# Design review: a three-helix face against a bacterial amidotransferase

The target is an Aspartyl-tRNA amidotransferase from Eubacteriales, and the sequence used here may be only one domain of it. Everything below, structures and outcomes alike, is a plausible but untested prediction from a structural model.

Target sequence: MSLKEKFLSDMKEAMKEKNVLRKNTIQLVRAAVLQKEKDTLQEVSDEQILDILVQEVKKRKDALIDFKKAERQDLIEETEAELAVLSTYMPQQFSEEDLLKIIQKIIGEVGATSMKDMGKVMTLLTPQVKGRADSSQVSRIVKECLTKQ

The binder is a 93-residue helical miniprotein.

Starting binder sequence: SDREDRLLRYLERFFDELEREFFGDSGDDDDGDRSPGGGLSPDEADEINAKLYSLRRALLRRVVRALIDDDLSEDAFEEVEEFLRVVRRFFRR

Predicted structure:
Amino acid sequence: MSLKEKFLSDMKEAMKEKNVLRKNTIQLVRAAVLQKEKDTLQEVSDEQILDILVQEVKKRKDALIDFKKAERQDLIEETEAELAVLSTYMPQQFSEEDLLKIIQKIIGEVGATSMKDMGKVMTLLTPQVKGRADSSQVSRIVKECLTKQ
Amino acid sequence: SDREDRLLRYLERFFDELEREFFGDSGDDDDGDRSPGGGLSPDEADEINAKLYSLRRALLRRVVRALIDDDLSEDAFEEVEEFLRVVRRFFRR
Repeated sequence: MSLKEKFLSDMKEAMKEKNVLRKNTIQLVRAAVLQKEKDTLQEVSDEQILDILVQEVKKRKDALIDFKKAERQDLIEETEAELAVLSTYMPQQFSEEDLLKIIQKIIGEVGATSMKDMGKVMTLLTPQVKGRADSSQVSRIVKECLTKQ
Repeated sequence: SDREDRLLRYLERFFDELEREFFGDSGDDDDGDRSPGGGLSPDEADEINAKLYSLRRALLRRVVRALIDDDLSEDAFEEVEEFLRVVRRFFRR
């Protein structure tokens, strides 16, 4: 079953359960997919849907920072619930141990030795971990590896 | 602050009211054959709902960010209210 088909099915289920937040979160992603199809006149692939999901997750994580600063517990809880819904559509996440192995492999392959190599490392790493790791966690681990030397 | 809370509550009420205008008091699926007011197809209702939800999220975050920076004035509150009235008008046709 494609992600597009899964979204429709899950949205109908959320409507039946009267789970308004889940329904709205799924429909927001569906609307973005439909808009992209209208703009390109082509059916959107699961890979392109993953890009949309990654962006929607980032938006919520960034908003969460502001909502926590403002101590708006209601918006925090709502945003965390939206993230939980979105996470169900993301591929299996890398553990920190698995991430470290992947990062060390790429560092070795490009001969990276310092922070000036950060961009080179990230360019090769990002496609391999897209949607499967938190970007801030990835950046932190790369930084730690490059400064350890 | 009191102004911060008032503005955020106003935004929440505005979107709740706008959703009710399009979908009635039962914004849920409990009826099974819910018919949107104003002759909207199910696909049109879904698109409008997604746009409302996205707008709500973007606006709430922008307002919260402005409040953190202590950047809201009473005039800004009135401008947000006027903007939201315009938004409501466009969604009603």

The site is mostly helical. One stretch of the target offers Asn24, Gln27, Leu28 and Ala31. A second runs from Glu56 through Lys59, Arg60, Ala63, Asp66 and Phe67 to Ala70. Beyond it lie Arg72, in a loop, and the acidic residues Asp74, Glu78 and Glu82. The surface is therefore strongly charged, with small greasy patches around Ala63 and Phe67. In the starting model the binder's helix 3 does most of the work, lying across both stretches, while Leu8 on helix 1 reaches target Arg72. Each mutant below is compared with the parent, meaning the best design so far.

1. Basically, Arg61 to His is predicted to push binding upward, and the mutant becomes the parent. Position 61 is on helix 3. Arg61 packs against target Asp62, Ala63 and Phe67 and forms a salt bridge with Asp66. His61 keeps all that packing, also rests on Asp66, and swaps the salt bridge for a hydrogen bond to the same residue. The two sets of contacts are so alike that they don't show why His comes out ahead.

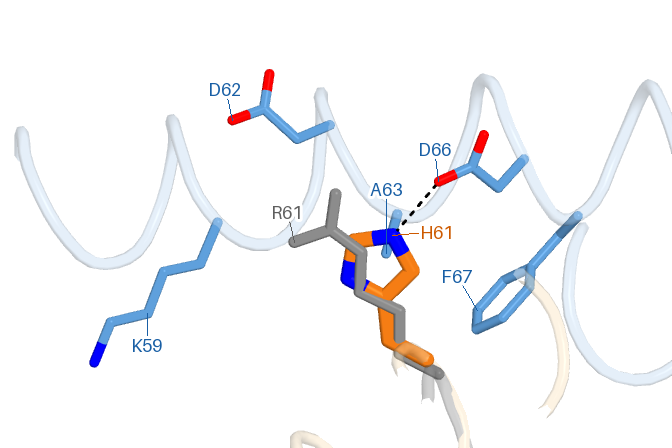
Close-up of Arg61 to His, with the old side chain in gray, the new one in orange, and target residues Lys59, Asp62, Ala63, Asp66 and Phe67 in blue. Dashes in these pictures mark polar contacts in a single prediction; the text counts only contacts that most of the models share.

2. Within the binder, the Ile68 to Val change does not alter its predicted affinity for the target, so the parent stays. Ile68, near the end of helix 3, packs on target Asp66, Lys69 and Ala70. Val68 keeps Lys69 and Ala70 but loses Asp66, probably because it is the smaller side chain. The binder's Arg65 also loses its salt bridge with Asp66 in this model, with no visible penalty overall.

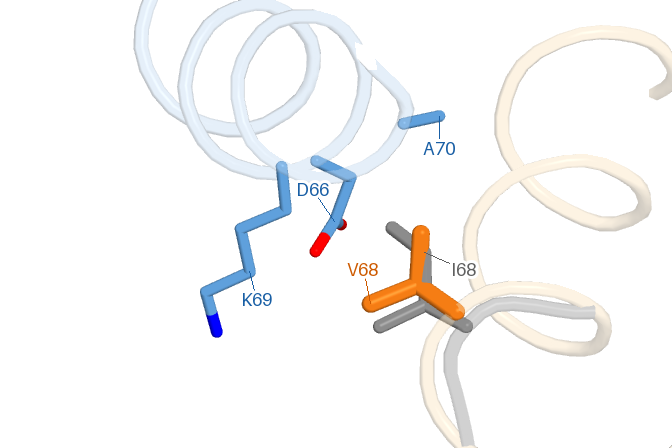
Close-up of Ile68 to Val beside target residues Asp66, Lys69 and Ala70.

3. When you put Ser54 to Glu into the binder, predicted affinity for the target rises, and this mutant is the new parent. Ser54, on helix 3, has no lasting contact with the target. Glu54 forms salt bridges with target Lys59 and Arg60, though it also sits near Glu56, which carries the same charge. The likely reason for the gain is that a negative side chain now faces two positive ones. The binder's Arg57 shifts too, giving up its packing and salt bridge with Glu82 and settling against Lys59, a like charge.

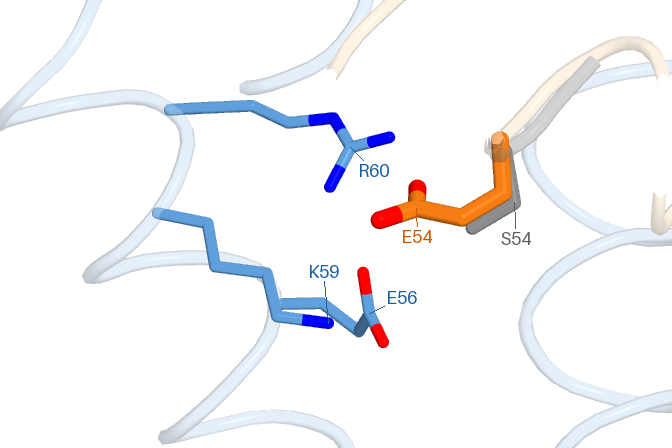
Close-up of Ser54 to Glu beside target residues Glu56, Lys59 and Arg60.

4. Scoring Arg57 to Gln together with Val64 to Ala suggests much poorer binding to the target, and the parent is kept. Arg57 packs on target Lys59 and Arg60 despite the matching charges; Gln57 drops both and hydrogen-bonds to Glu82 instead. Ala64 still touches Asp66 and Phe67, as Val64 does, and the binder's Leu60 now reaches Phe67 as well. Both new side chains are smaller, so they may cover less of the target, but the pair can't be split to say which one costs more.

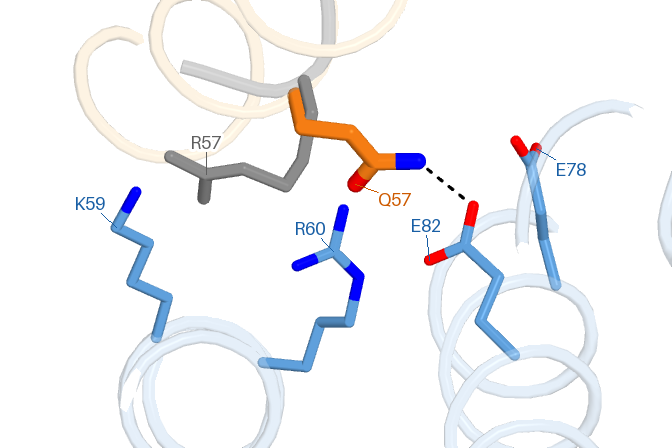
Close-up of Arg57 to Gln beside target residues Lys59, Arg60, Glu78 and Glu82.

5. Ser26 to Met, Tyr53 to Arg, Arg57 to Gly and Ile68 to Lys together make predicted binding far weaker, and the parent stands. The model can't place this mutant on the target reliably, so no new contacts can be read from it. What is at stake is clearer. In the parent, Tyr53 packs on target Asn24, Leu28 and Glu82 and hydrogen-bonds to Glu82; Arg57 lies on Lys59 and Arg60; Ile68 covers Asp66, Lys69 and Ala70. Ser26, in a loop, has no lasting contact. Losing an aromatic ring and a greasy side chain at once probably hurts, but no single mutation can be blamed.

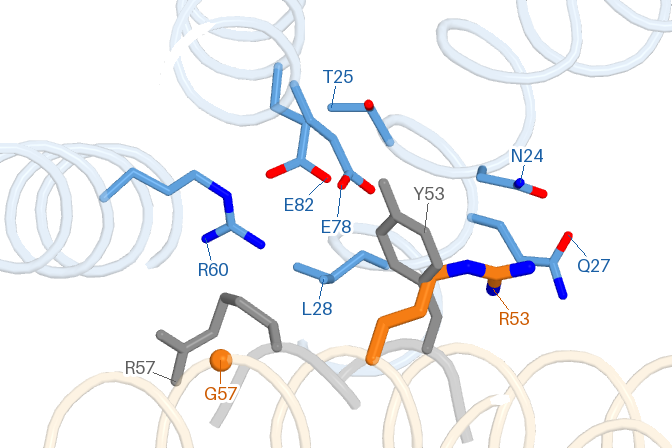
Close-up of Tyr53 to Arg and Arg57 to Gly, with target residues Asn24, Thr25, Gln27, Leu28, Arg60, Glu78 and Glu82.

6. Glu47 to Leu has no predicted effect on binding, and the parent is unchanged. Glu47, early in helix 3, makes a salt bridge with target Lys38. Leu47 gives that up and packs on Ala31 and Leu34. One plausible reading is that a charge pair has been traded for greasy contact of about equal worth.

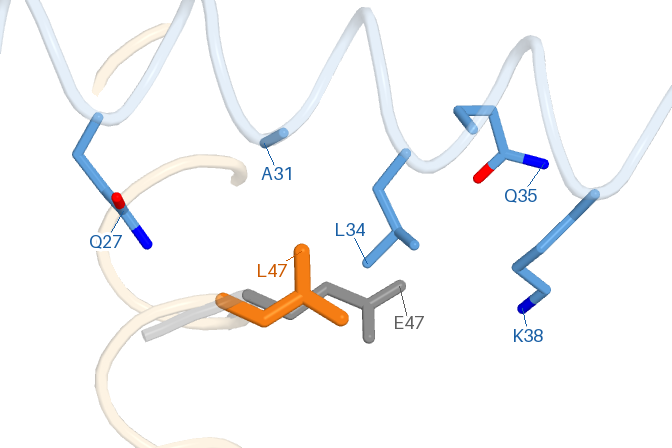
Close-up of Glu47 to Leu beside target residues Gln27, Ala31, Leu34, Gln35 and Lys38.

7. Basically, Arg57 to Phe pushes predicted binding nowhere, and the parent remains. Phe57 still packs on target Lys59 and Arg60, and adds Ala63 and Phe67. It also removes a positive charge from a positive neighborhood. Against that, the binder's His61 loses its contact with Asp62. The added contact looks favorable for an aromatic side chain, yet the overall prediction doesn't move, and the contacts don't settle why.

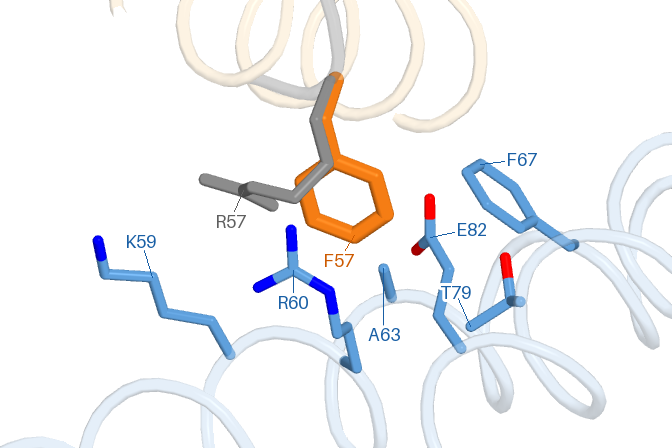
Close-up of Arg57 to Phe beside target residues Lys59, Arg60, Ala63, Phe67, Thr79 and Glu82.

8. Within the binder, the combined Glu47 to Leu, Asn49 to Gln, Arg57 to Phe and Leu67 to Glu change increases its predicted affinity for the target, and the mutant becomes the parent. Leu47 packs on target Ala31 in place of the salt bridge with Lys38. Gln49 hydrogen-bonds to Gln27, which Asn49 doesn't do, perhaps because Gln is longer. Phe57 again covers Lys59, Arg60, Ala63 and Phe67. Position 67 has no lasting contact before or after. Helix 1 also engages: Asp5 forms a salt bridge with Arg72, Leu8 packs on Arg72, and Glu12 comes near the like-charged Glu78. In exchange, Glu54 loses Arg60 and His61 loses Asp62. The mutations at 47 and 57 are each neutral alone, so the gain belongs to the set.

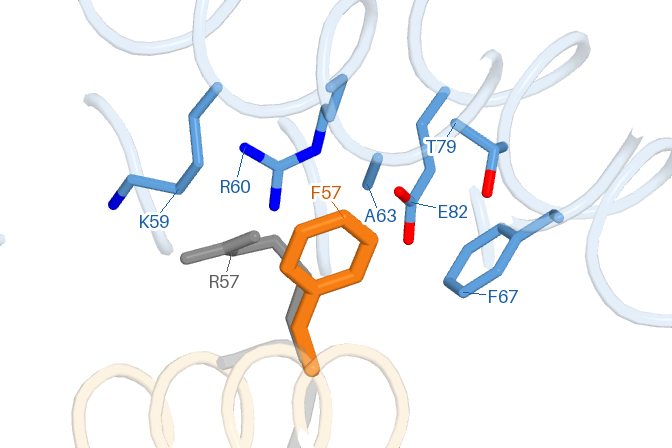
Close-up of Arg57 to Phe within the four-mutation design, beside target residues Lys59, Arg60, Ala63, Phe67, Thr79 and Glu82.

9. When you put Arg62 to Phe into the binder, predicted affinity for the target holds, and the parent stays. Neither side chain has a lasting contact with the target, which probably explains the flat result. Around it, the binder's Glu67 gains a salt bridge with target Arg72, and Glu54 moves away from Glu56.

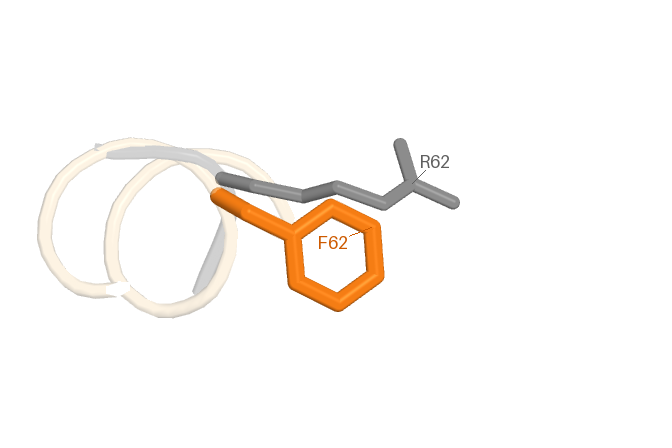
Close-up of Arg62 to Phe, where no target residue is near enough to be drawn.

10. Scoring Leu47 to Ile with Arg56 to Met suggests poorer binding to the target, so the parent is kept. Ile47 packs on target Leu34 where Leu47 packs on Ala31. Arg56 has a salt bridge with Glu78; Met56, having no charge, can't replace it, and this is a likely part of the cost. Tyr53 gains Leu28 and Ile68 gains Ala70, but Asp5 and Leu8 both let go of Arg72, and Glu12 is no longer near Glu78. The two mutations aren't separated.

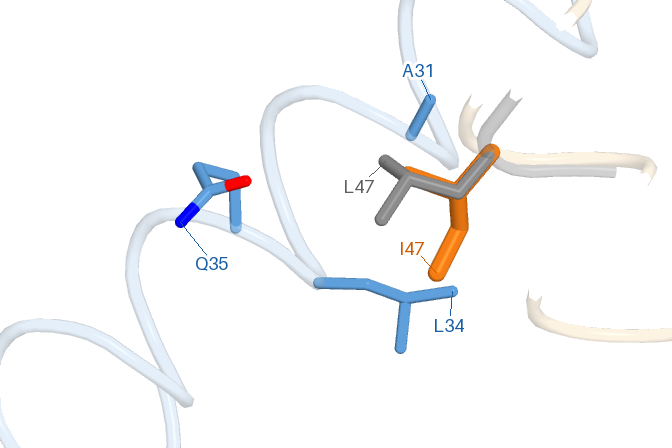
Close-up of Leu47 to Ile beside target residues Ala31, Leu34 and Gln35.

11. Phe15 to Gln, Tyr53 to Arg, Phe83 to Glu and Leu84 to Phe together make predicted binding weaker, and the parent stands. Only position 53 touches the target. Tyr53 packs on Asn24 and Glu82 and hydrogen-bonds to Glu82; Arg53 keeps Asn24 alone. Losing the ring's contact with Glu82 may be part of the cost, though the other three mutations could contribute. Elsewhere, Glu4 takes over the salt bridge with Arg72 from Asp5, Leu8 loses Arg72, and Glu12 leaves Glu78. Glu54 regains Arg60, and Ile68 reaches Ala70.

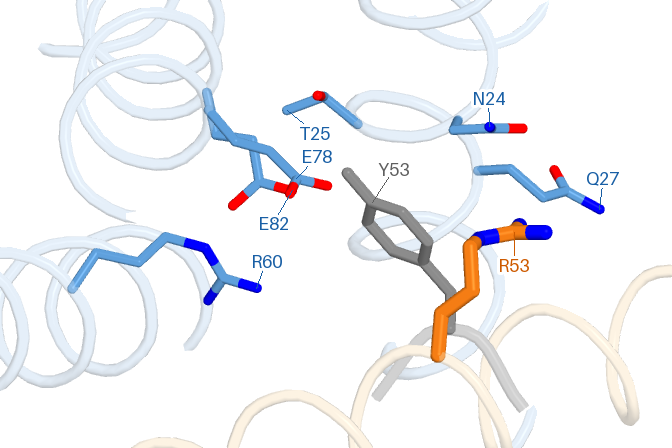
Close-up of Tyr53 to Arg beside target residues Asn24, Thr25, Gln27, Arg60, Glu78 and Glu82.

12. The pair Tyr53 to Trp and Phe57 to Tyr is predicted to weaken binding, and the parent is unchanged. Trp53 keeps target Asn24 and the hydrogen bond to Glu82, but no longer packs on Glu82. Tyr57 holds Arg60, Ala63 and Phe67, loses Lys59, and gains a hydrogen bond to Thr79. Gln49 loses its bond to Gln27. Trp is bulkier than Tyr and may fit less well here, but the pair was tried only together.

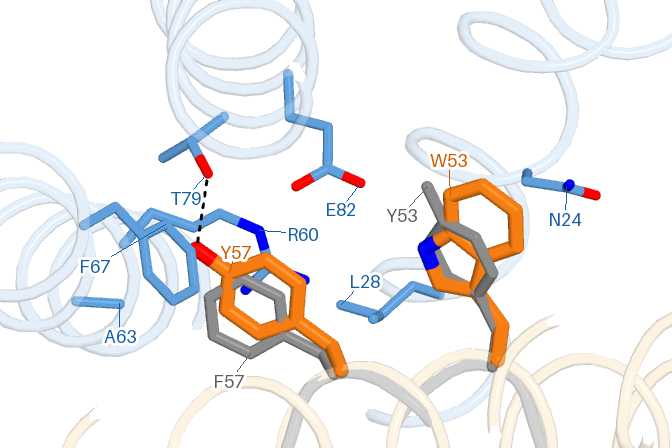
Close-up of Phe57 to Tyr and Tyr53 to Trp, with target residues Asn24, Leu28, Arg60, Ala63, Phe67, Thr79 and Glu82.

13. Basically, Asp5 to Gln, Leu8 to Gln, Ser26 to Glu and Tyr53 to Trp together push predicted binding downward, and the parent remains. Gln5 loses the salt bridge with target Arg72, as expected of a neutral side chain. Gln8 hydrogen-bonds to Arg72 where Leu8 packs on it. Trp53 keeps Asn24 but loses Glu82 entirely. Ser26 only grazes Met15, and Glu26 has no lasting contact. Glu4 picks up Arg72 and Ile68 picks up Ala70, which evidently doesn't make up the difference. The shares of the four can't be told apart.

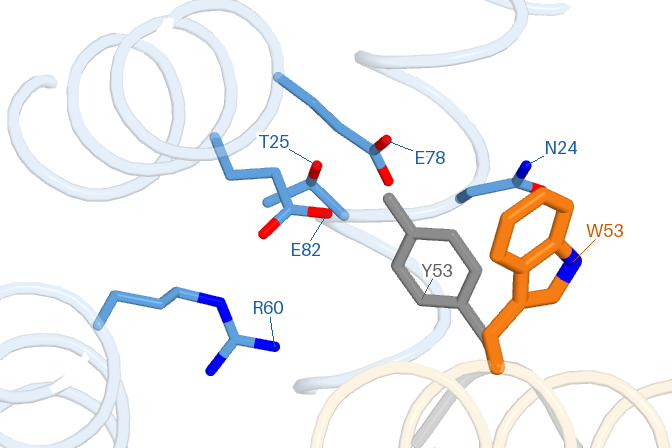
Close-up of Tyr53 to Trp beside target residues Asn24, Thr25, Arg60, Glu78 and Glu82.

14. Within the binder, the combined Glu4 to Phe, Phe15 to Ile, Ser41 to Thr and Ala50 to Gly change decreases its predicted affinity for the target, so the parent stays. Phe4 packs on target Arg72, which Glu4 only brushes, but Leu8 loses that same residue. Ala50 packs on Gln27; Gly50, with no side chain to offer, makes only fleeting contact there, a possible part of the loss. Positions 15 and 41 don't touch the target. New contacts from Lys51 to Gln35, Tyr53 to Leu28 and Glu54 to Arg60 don't rescue the mutant.

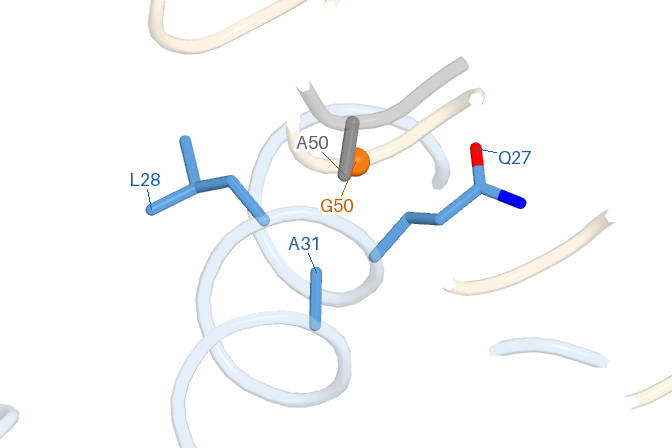
Close-up of Ala50 to Gly beside target residues Gln27, Leu28 and Ala31.

15. When you put Glu54 to Asp into the binder, predicted affinity for the target holds, and the parent is kept. Asp54 repeats what Glu54 does, with a salt bridge to target Lys59 and a like charge near Glu56. The charge is the same and the side chain only slightly shorter, which probably accounts for the tie. Lys51 also gains a hydrogen bond to Gln35.

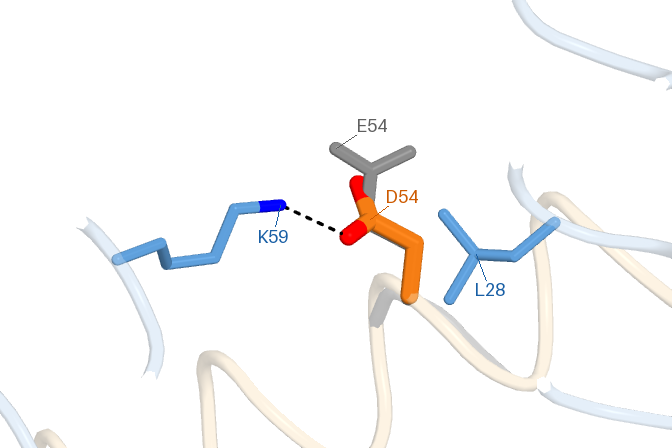
Close-up of Glu54 to Asp beside target residues Leu28 and Lys59.

16. Scoring Asp46 to Ser with Gln49 to Tyr suggests poorer binding to the target, and the parent stands. Asp46, at the start of helix 3, hydrogen-bonds to Gln27 and forms a salt bridge with Arg30. Ser46 keeps the first but, being uncharged, can't keep the second, a likely cost. Tyr49 trades Gln27 for hydrogen bonds to Lys23 and Asn24. Tyr53 and Ile68 gain Leu28 and Ala70, while Asp5 and Leu8 lose Arg72 and Glu12 leaves Glu78. Neither mutation is isolated.

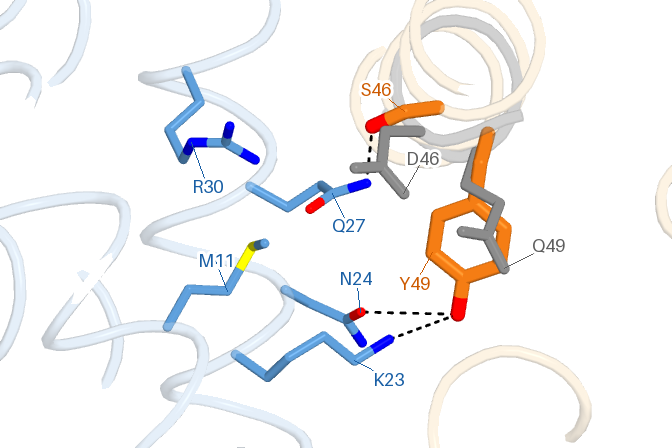
Close-up of Gln49 to Tyr and Asp46 to Ser, with target residues Met11, Lys23, Asn24, Gln27 and Arg30.

17. Leu11 to Val and Lys51 to Asn together make predicted binding stronger, and the mutant becomes the parent. Position 11, on helix 1, has no lasting contact with the target either way. Lys51 only brushes Gln35, and Asn51 doesn't hold even that. The contacts don't explain the gain, and the two mutations can't be ranked against each other.

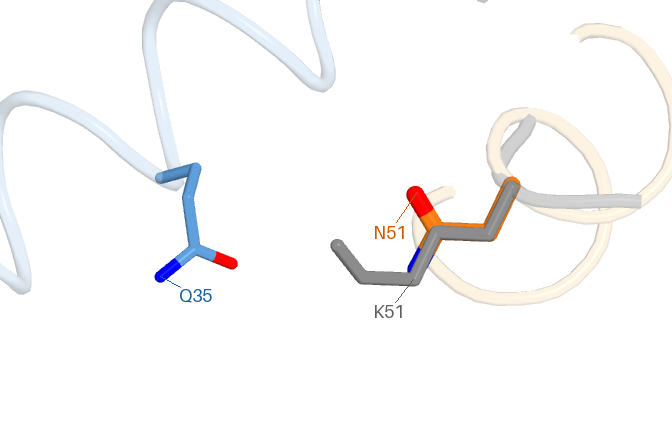
Close-up of Lys51 to Asn beside target residue Gln35.

18. His61 to Arg has no predicted effect on binding, and the parent is unchanged. This reverses the first mutation, now in a much-altered binder. Arg61 packs on target Asp62, Ala63 and Phe67 with a salt bridge to Asp66; His61 packs on Ala63, Asp66 and Phe67 with a hydrogen bond to Asp66. Both satisfy the acidic Asp66, which may be why they tie here. Ile68 also gains Ala70.

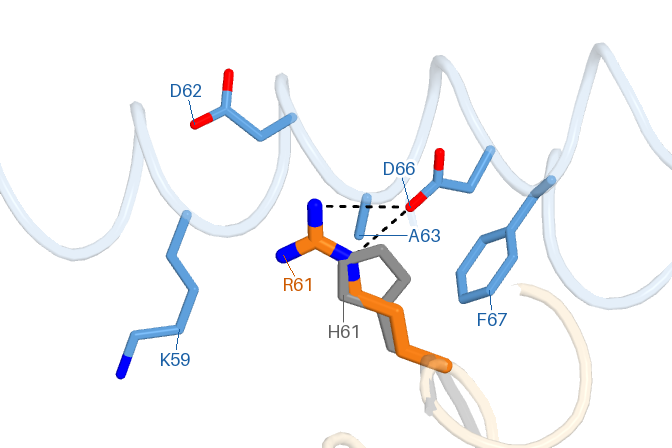
Close-up of His61 to Arg beside target residues Lys59, Asp62, Ala63, Asp66 and Phe67.

The overall best is therefore the mutant from paragraph 17, which carries Val11, Leu47, Gln49, Asn51, Glu54, Phe57, His61 and Glu67. It is predicted to bind far better than the starting design.

Final binder sequence: SDREDRLLRYVERFFDELEREFFGDSGDDDDGDRSPGGGLSPDEADLIQANLYELRFALLHRVVRAEIDDDLSEDAFEEVEEFLRVVRRFFRR

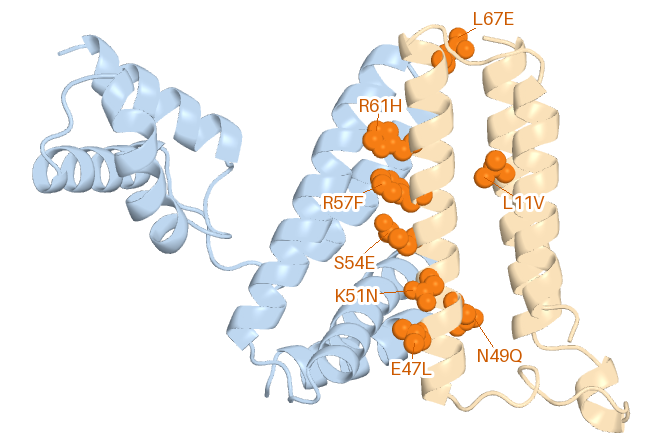
The whole final complex, with the target in pale blue, the binder in pale orange, and the side chains that differ from the start as orange spheres.

What this target wants, as far as the predictions go, is a helix 3 that matches its charges and covers its small greasy patches. The clearest lesson is at position 54, where an acidic side chain facing Lys59 is favored over Ser, and Glu and Asp do equally well. Position 61 wants a partner for Asp66 that also covers Ala63 and Phe67; His wins early, but Arg matches it later. Position 68 accepts Ile or Val, while Lys appears only in a failed group.

Other preferences are less certain, because the mutations came in groups. Tyr53 is best left alone: every group replacing it with Arg or Trp does worse. At 57, Phe is safe and belongs to a winning set, while Gln, Gly and Tyr appear only in losing ones. The predictions also favor keeping Asp46 for Arg30, Arg56 for Glu78, Ala50 and Gln49 against Gln27, Val64 over Phe67, and Leu47 near Ala31. On helix 1, Asp5 and Leu8 hold Arg72, and that contact is often missing from weaker mutants. Avoid neutral replacements for paired charges, and avoid trimming the side chains that cover the target. Position 62 seems free to vary.